# Substitutions in a nanobody designed against an archaeal Hsp20

The starting design was a 115-residue nanobody (VHH) that found no well-defined position on its target, an Hsp20 family protein from a Candidatus Bathyarchaeota archaeon. All structures and outcomes here were computed predictions, and none was measured in an experiment.

Target sequence: MKEPEPLIDIFQNGDNIMVVAELKGFRKENIKARVEKRRLVLSANAHGRSYHKILSLPKAVVPESMRMAYKNGVVEIILKKAIEAKAIKELAG

Starting nanobody: EVQLVESGGGLVQAGESLRLSCAASGSISSSYLVGWYRQPPGKQREGVAAIFSSGDEFYAESVKGRFAISKANAKNTVYLQMNSLRPEDTAVYYCKVNDYYGSYWGQGTQVTVSS

Predicted starting complex, target first:
Amino acid sequence: MKEPEPLIDIFQNGDNIMVVAELKGFRKENIKARVEKRRLVLSANAHGRSYHKILSLPKAVVPESMRMAYKNGVVEIILKKAIEAKAIKELAG
Amino acid sequence: EVQLVESGGGLVQAGESLRLSCAASGSISSSYLVGWYRQPPGKQREGVAAIFSSGDEFYAESVKGRFAISKANAKNTVYLQMNSLRPEDTAVYYCKVNDYYGSYWGQGTQVTVSS
């Protein structure tokens, strides 16, 4: 019997990227996520089971903005999109 | 436990619209995630749109600007409005709810978009 591939999805809106991953069989403290430029590294370890995945993000993100929740076998990760440095014209001010 | 039943799928021409509904047998007002997923022929299931407990709506890049997700908690129903449909949108569409009690999937409804 082979294990099914985890369902992993990347969503976004104007300000944020949301990653949803189905990772049954782990506890929150066994799940780690970190950002490297435009890549999200998601890993999980438990007795006899390990998971490791590198995900390409559609936009650069602010690594410090990452928030993670794990409920009923589903990991939810929110990351704020990084704003490109742009001149904001304040000629009136 | 919550049972989810999708409806509204069908055969349409490219450029047309469809509205999918997902009726839940129980309350979804406490849900953390409600969303629509799809499985194209011969491909893995992929996320299409989701609403989080904050009320924020999120979309896959391929459907942004064309699809709109909504929910009516009083009716225990989730909707997906699909506009400007393309042949690439052909898939079985699934409703999903993940709440404090569990993660639930519907049976799916077929959407076929012909050119």

Residues are numbered sequentially along each chain, not by an antibody convention, and every substitution was in the nanobody.

## Step 1: F58→W

F58→W, in CDR2, ranked worse than the starting design, which remained the current lead. Tryptophan kept the position aromatic but made it bulkier. Neither version had a reliable placement on the target, so no contact could explain the difference.

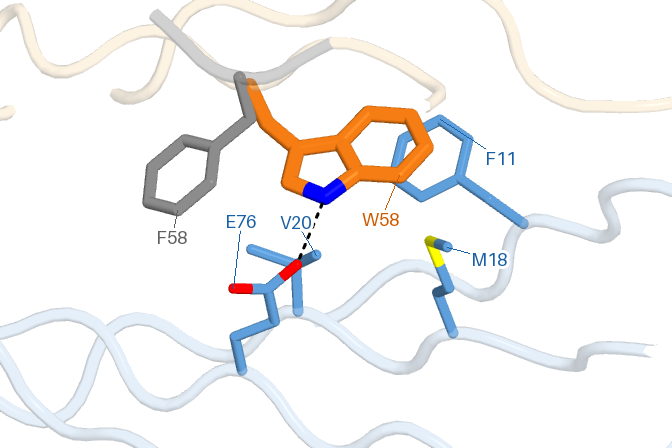
F58→W near target F11, M18, V20 and E76, with the old binder laid onto the new pose, the old side chain gray, the new one orange and target residues blue. Throughout, dashed lines are the polar contacts of just the one model drawn; a bond that most other predictions lack is treated as absent in the text.

## Step 2: D56→E

D56→E, also in CDR2, was predicted to be beneficial and became the current lead. The nanobody now took up a defined position, with E56 hydrogen bonding to target N13, in a loop, and N16, on a strand. Glutamate carries the same charge as aspartate one methylene farther out, and that extra reach may have brought the carboxylate within range of the asparagines.

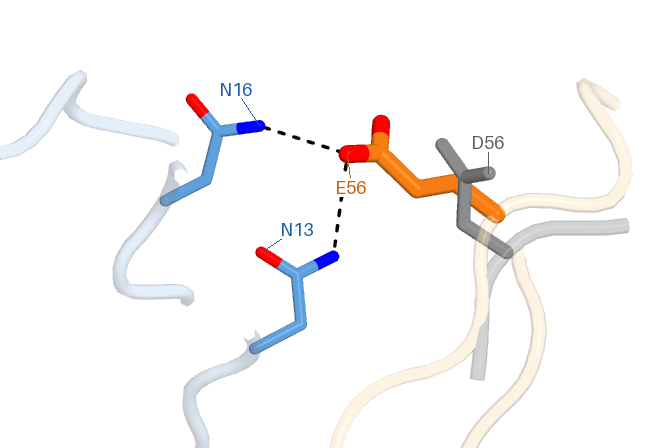
D56→E beside target N13 and N16.

## Step 3: L33→I + F58→W

With L33→I + F58→W, in CDR1 and CDR2, predicted binding was far weaker. In the current lead, L33 grazed target V20 and E76, while F58 lay against target F11, Q12, N13, N16 and M18. The variant lost its defined placement. An indole may have been too large for that patch, in keeping with step 1, but the β-branched isoleucine could also have contributed.

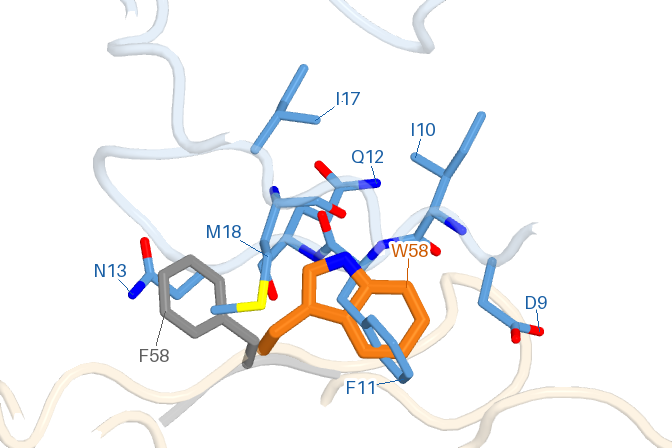
F58→W near target D9 to N13, I17 and M18, with the variant laid onto the earlier pose.

## Step 4: E56→Y

E56→Y was computed to be unfavorable. The glutamate had hydrogen bonded to target N13 and N16, and with tyrosine the nanobody could no longer be placed reliably. Since glutamate outranked both a shorter acid and a large neutral ring, this CDR2 position seemed to prefer a carboxylate at a particular distance from the backbone.

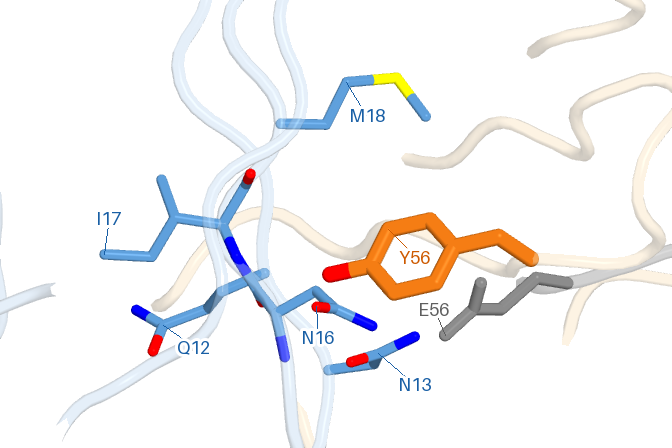
E56→Y superposed on the earlier pose, near target Q12, N13, N16, I17 and M18.

## Step 5: E57→L

The neighboring substitution E57→L ranked worse than the current lead. E57 had made a backbone hydrogen bond to target N13, whereas the variant had no settled position. Leucine removed a charge but offered the same backbone groups, so that contact did not explain the result.

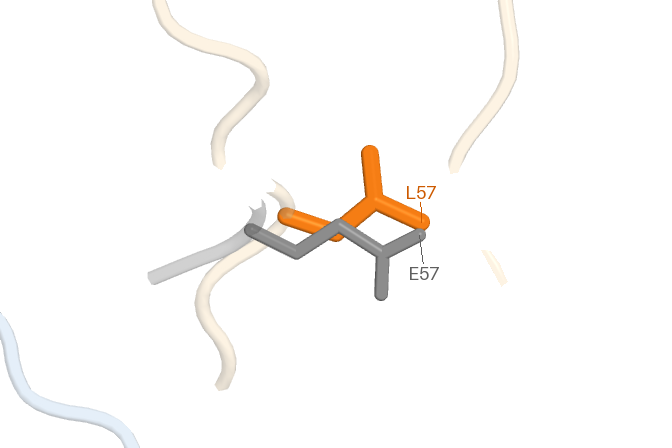
E57→L, with no target residue near enough to be drawn.

## Step 6: Y32→V

In CDR1, Y32→V was predicted to destabilize the complex. The tyrosine had rested against target K71, and with valine no clear binding arrangement emerged. An aromatic ring offers a broad face to the long side chain of lysine, which a short, branched residue probably could not replace.

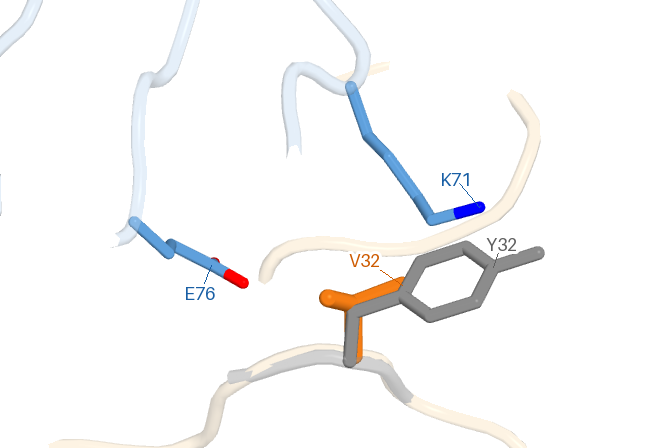
Y32→V superposed on the earlier pose, with target K71 and E76.

## Step 7: Y59→L

Predicted binding weakened with Y59→L, in CDR2. Y59 had formed a main-chain hydrogen bond with the backbone of target Q12, a strand residue, and the leucine variant had no dependable placement. That bond did not involve the ring, so any role for the tyrosine was presumably indirect, perhaps in holding this stretch of the nanobody in shape.

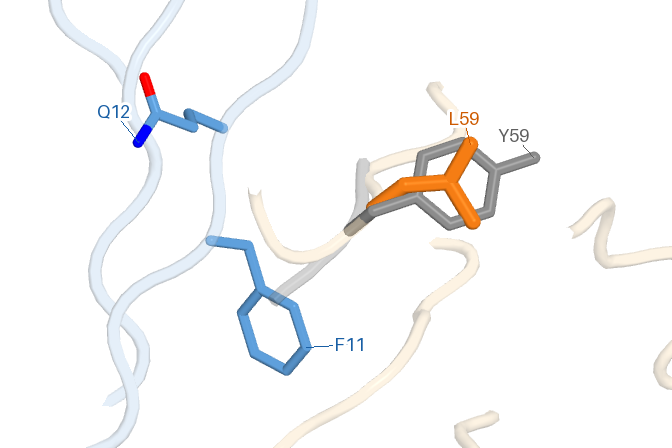
Y59→L beside target F11 and Q12.

## Step 8: E57→Y + N98→Y

E57→Y + N98→Y, in CDR2 and CDR3, was predicted to be deleterious. Before the change, E57 made its backbone bond to target N13, while N98 hydrogen bonded to the backbone of target K71 and leaned on V74. Afterward the nanobody's position was uncertain. Tyrosine may have been too large to stand in for a small amide so close to the target backbone, though the effects of the two substitutions could not be separated.

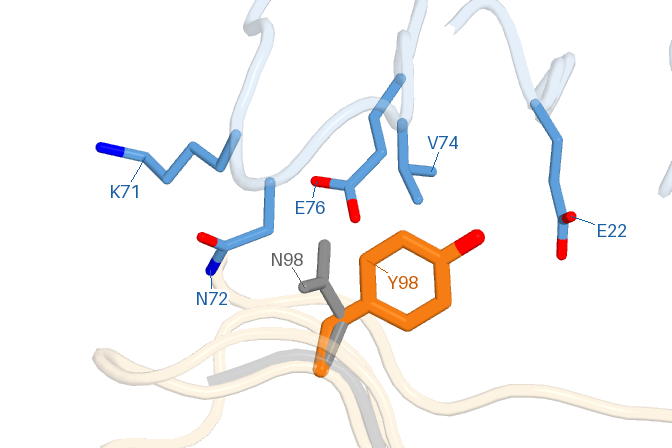
N98→Y superposed on the earlier pose, among target E22, K71, N72, V74 and E76.

## Step 9: Y100→D + S103→N

Y100→D + S103→N, both in CDR3, ranked far better, and the pair joined E56 in the current lead. S103 had only brushed target N72 and V74, whereas N103 hydrogen bonded to target E22 and sat against V74. Y100 had made a backbone hydrogen bond to target N72, but D100 had no persistent partner.

The rest of the interface adjusted. Framework R45 came against target L7, and F52 in CDR2 exchanged target I78 for V20. The bonds from E56 to target N16 and from the E57 backbone to target N13 were lost. The longer reach of asparagine was an attractive explanation for the gain, but replacing the tyrosine could also have helped the loop settle, and neither substitution was tried alone.

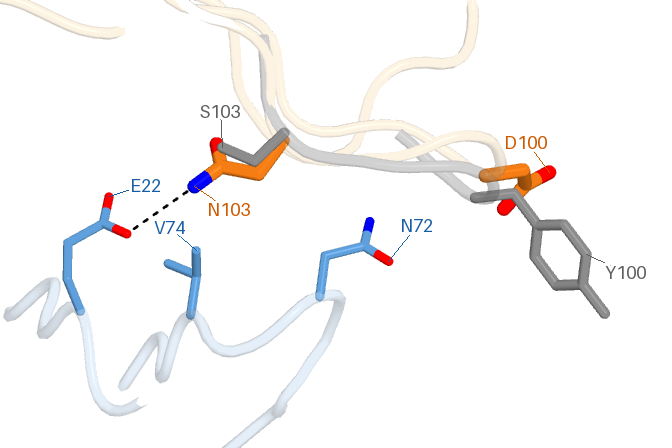
Y100→D + S103→N, with target E22, N72 and V74.

## Step 10: G102→N

G102→N, in CDR3, gave weaker predicted binding. The glycine's backbone hydrogen bond to target N72 gave way to a glancing contact. Nearby, N98 lost its bonds to target K71 and N72, and N103 its bond to E22.

New contacts did not compensate, although Y32 met target E76, F52 met F11, and D100 formed a salt bridge with K71. Glycine needs little room and bends readily, so adding a side chain may have shifted the loop.

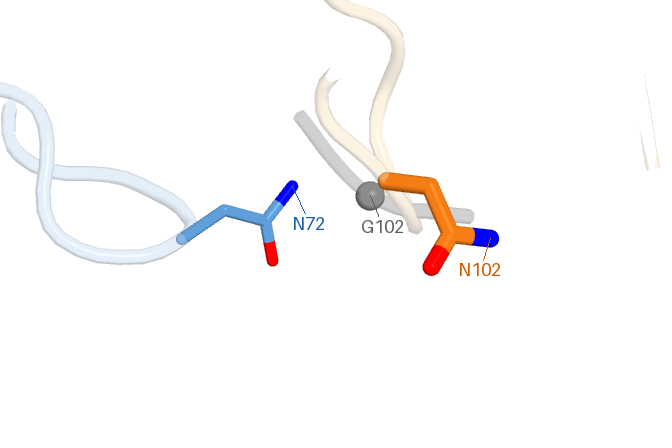
G102→N beside target N72.

## Step 11: L33→K + K96→L

L33→K + K96→L, in CDR1 and CDR3, was computed to be strongly unfavorable. L33 had made a hydrophobic contact with target V20, while K33 only skimmed V20, V74 and E76. K96 had formed a salt bridge with target E22, and L96 found no lasting contact. N103 also lost its bond to E22, although D100 again paired with target K71.

Each substitution plausibly carried a cost, one by putting a charge beside a nonpolar surface and the other by depriving an acid of its partner, but their shares were unknown.

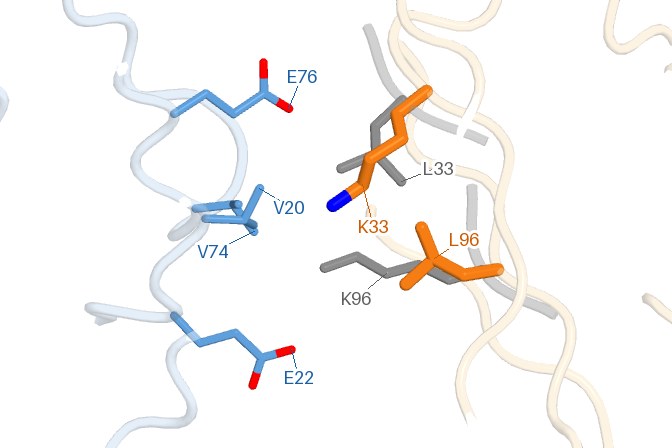
L33→K + K96→L, with target V20, E22, V74 and E76.

## Step 12: Y59→M + G102→Q

The combination Y59→M + G102→Q, in CDR2 and CDR3, ranked far worse. The contacts did not account for this. M59 kept the main-chain bond with target Q12, and Q102 kept the backbone bond to target N72. E57 even regained its backbone bond to target N13, and D100 bridged to K71. Both positions had fared poorly with other replacements, suggesting a cost in the nanobody's own conformation.

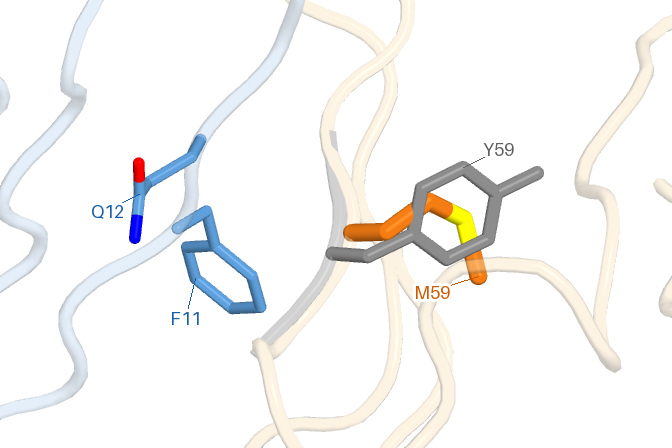
Y59→M beside target F11 and Q12.

## Step 13: F58→Q

F58→Q was predicted to destabilize the complex greatly. The phenyl ring had covered target F11, Q12, N13, N16 and M18, and with glutamine the nanobody no longer docked in a defined way. A flexible amide was probably a poor partner for the nonpolar F11 and M18. Together with the tryptophan variants, this suggested that both the size and the hydrophobicity of phenylalanine mattered.

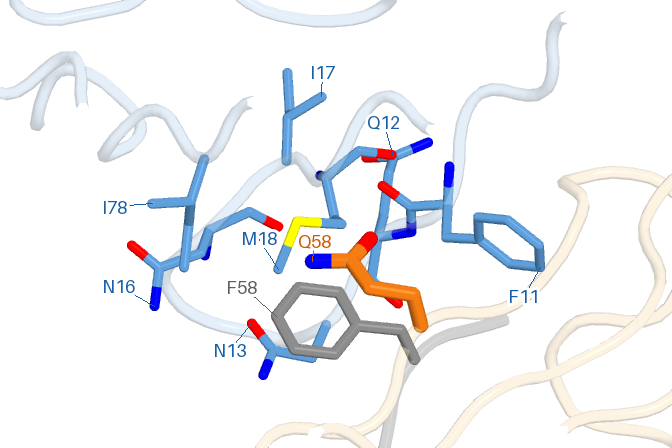
F58→Q superposed on the earlier pose, near target F11 to N13, N16 to M18 and I78.

## Step 14: E57→L + D99→S

E57→L + D99→S, in CDR2 and CDR3, was predicted to be roughly neutral and was not carried forward. E57 had been in only marginal contact with target Q12 and N13, and L57 made a backbone bond to N13. S99 preserved the backbone bond that D99 had made to target N72. Elsewhere, L33 reached target M18, E56 recovered N16, and F52 traded V20 and E76 for I78.

Bonding through the backbone may have made both positions tolerant. However, E57→L alone had ranked worse in step 5, so either its effect depended on the surrounding design or D99→S offset it.

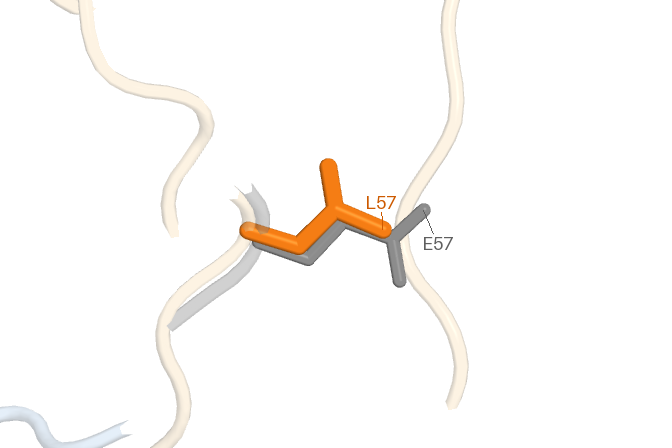
E57→L, with no target residue within drawing distance.

## Step 15: N98→D

N98→D, in CDR3, was predicted to be deleterious. N98 had hydrogen bonded to the backbone of target K71 and to N72, whereas D98 merely grazed V74. N103 also lost its hold on target E22 and V74. Aspartate has nearly the shape of asparagine, but its side chain cannot donate a hydrogen bond. That loss, or the added negative charge near target E76, probably unsettled the loop.

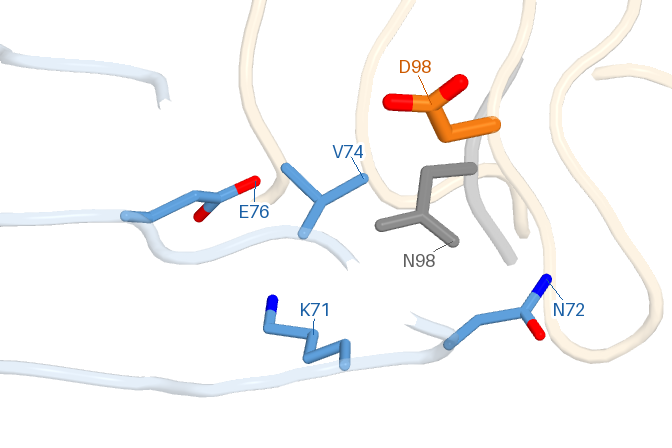
N98→D among target K71, N72, V74 and E76.

## Step 16: F52→M + N103→K

F52→M + N103→K, in CDR2 and CDR3, ranked worse than the current lead. F52 had spanned target M18, V20 and E76, while M52 lay against M18 and I78. K103 stayed against target V74 and replaced the hydrogen bond to E22 with close packing and a salt bridge.

L33 gained target M18, and E56 and E57 recovered their bonds to target N16 and N13, respectively, but framework W105 left target L7. Losing the flat ring may have outweighed the new charge pair, or the long lysine may itself have displaced the nanobody.

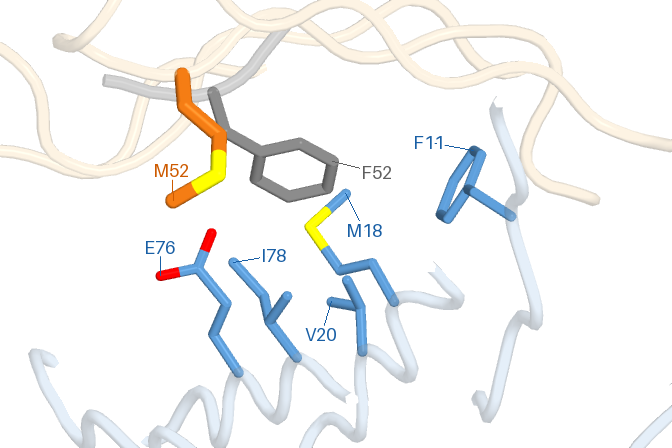
F52→M near target F11, M18, V20, E76 and I78.

## The resulting design

The best design overall came from step 9 and carried D56→E + Y100→D + S103→N. It ranked far better than the start, and its interface was predicted with confidence.

Final nanobody: EVQLVESGGGLVQAGESLRLSCAASGSISSSYLVGWYRQPPGKQREGVAAIFSSGEEFYAESVKGRFAISKANAKNTVYLQMNSLRPEDTAVYYCKVNDDYGNYWGQGTQVTVSS

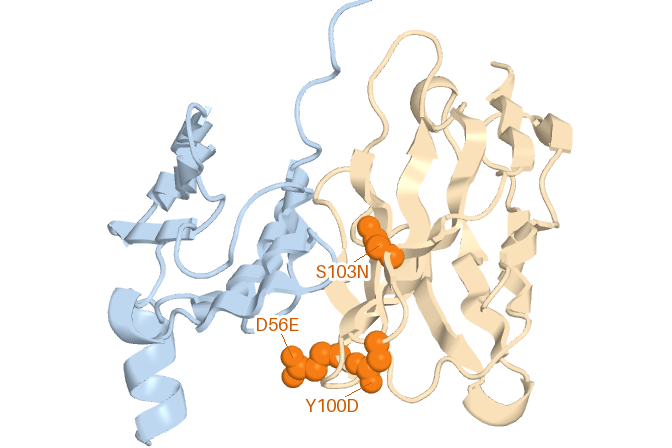
The whole final complex, with the target pale blue, the binder pale orange and the side chains from D56→E + Y100→D + S103→N as orange spheres.

## What this target wants from a binder

The predictions favored nonpolar cover for the target's strands, with binder F58 over F11 and M18, A50 on F11, F52 across M18 and V20, and L33 on V20. Around that patch, they favored the ring of Y32 against target K71, a glutamate at 56 reaching target N13, and Y59 pairing its backbone with target Q12.

In CDR3 the preference was polar. K96 and N103 engaged target E22, the N98 amide bonded to K71 and N72, and D99 and G102 made backbone bonds to N72. The framework also contributed, though it was never varied: Q44, R45 and W105 gathered at target L7, G47 bonded to D9, and E61 to Q12.

The predictions disfavored tryptophan or glutamine at binder position 58, aspartate or tyrosine at 56, aliphatic replacements for Y32 or Y59, an acid at 98, and a side chain at 102. They also went against swapping the nonpolar and charged characters of 33 and 96 together. A new salt bridge was not enough in itself, since every variant that gained one between D100 and target K71 ranked below the current lead.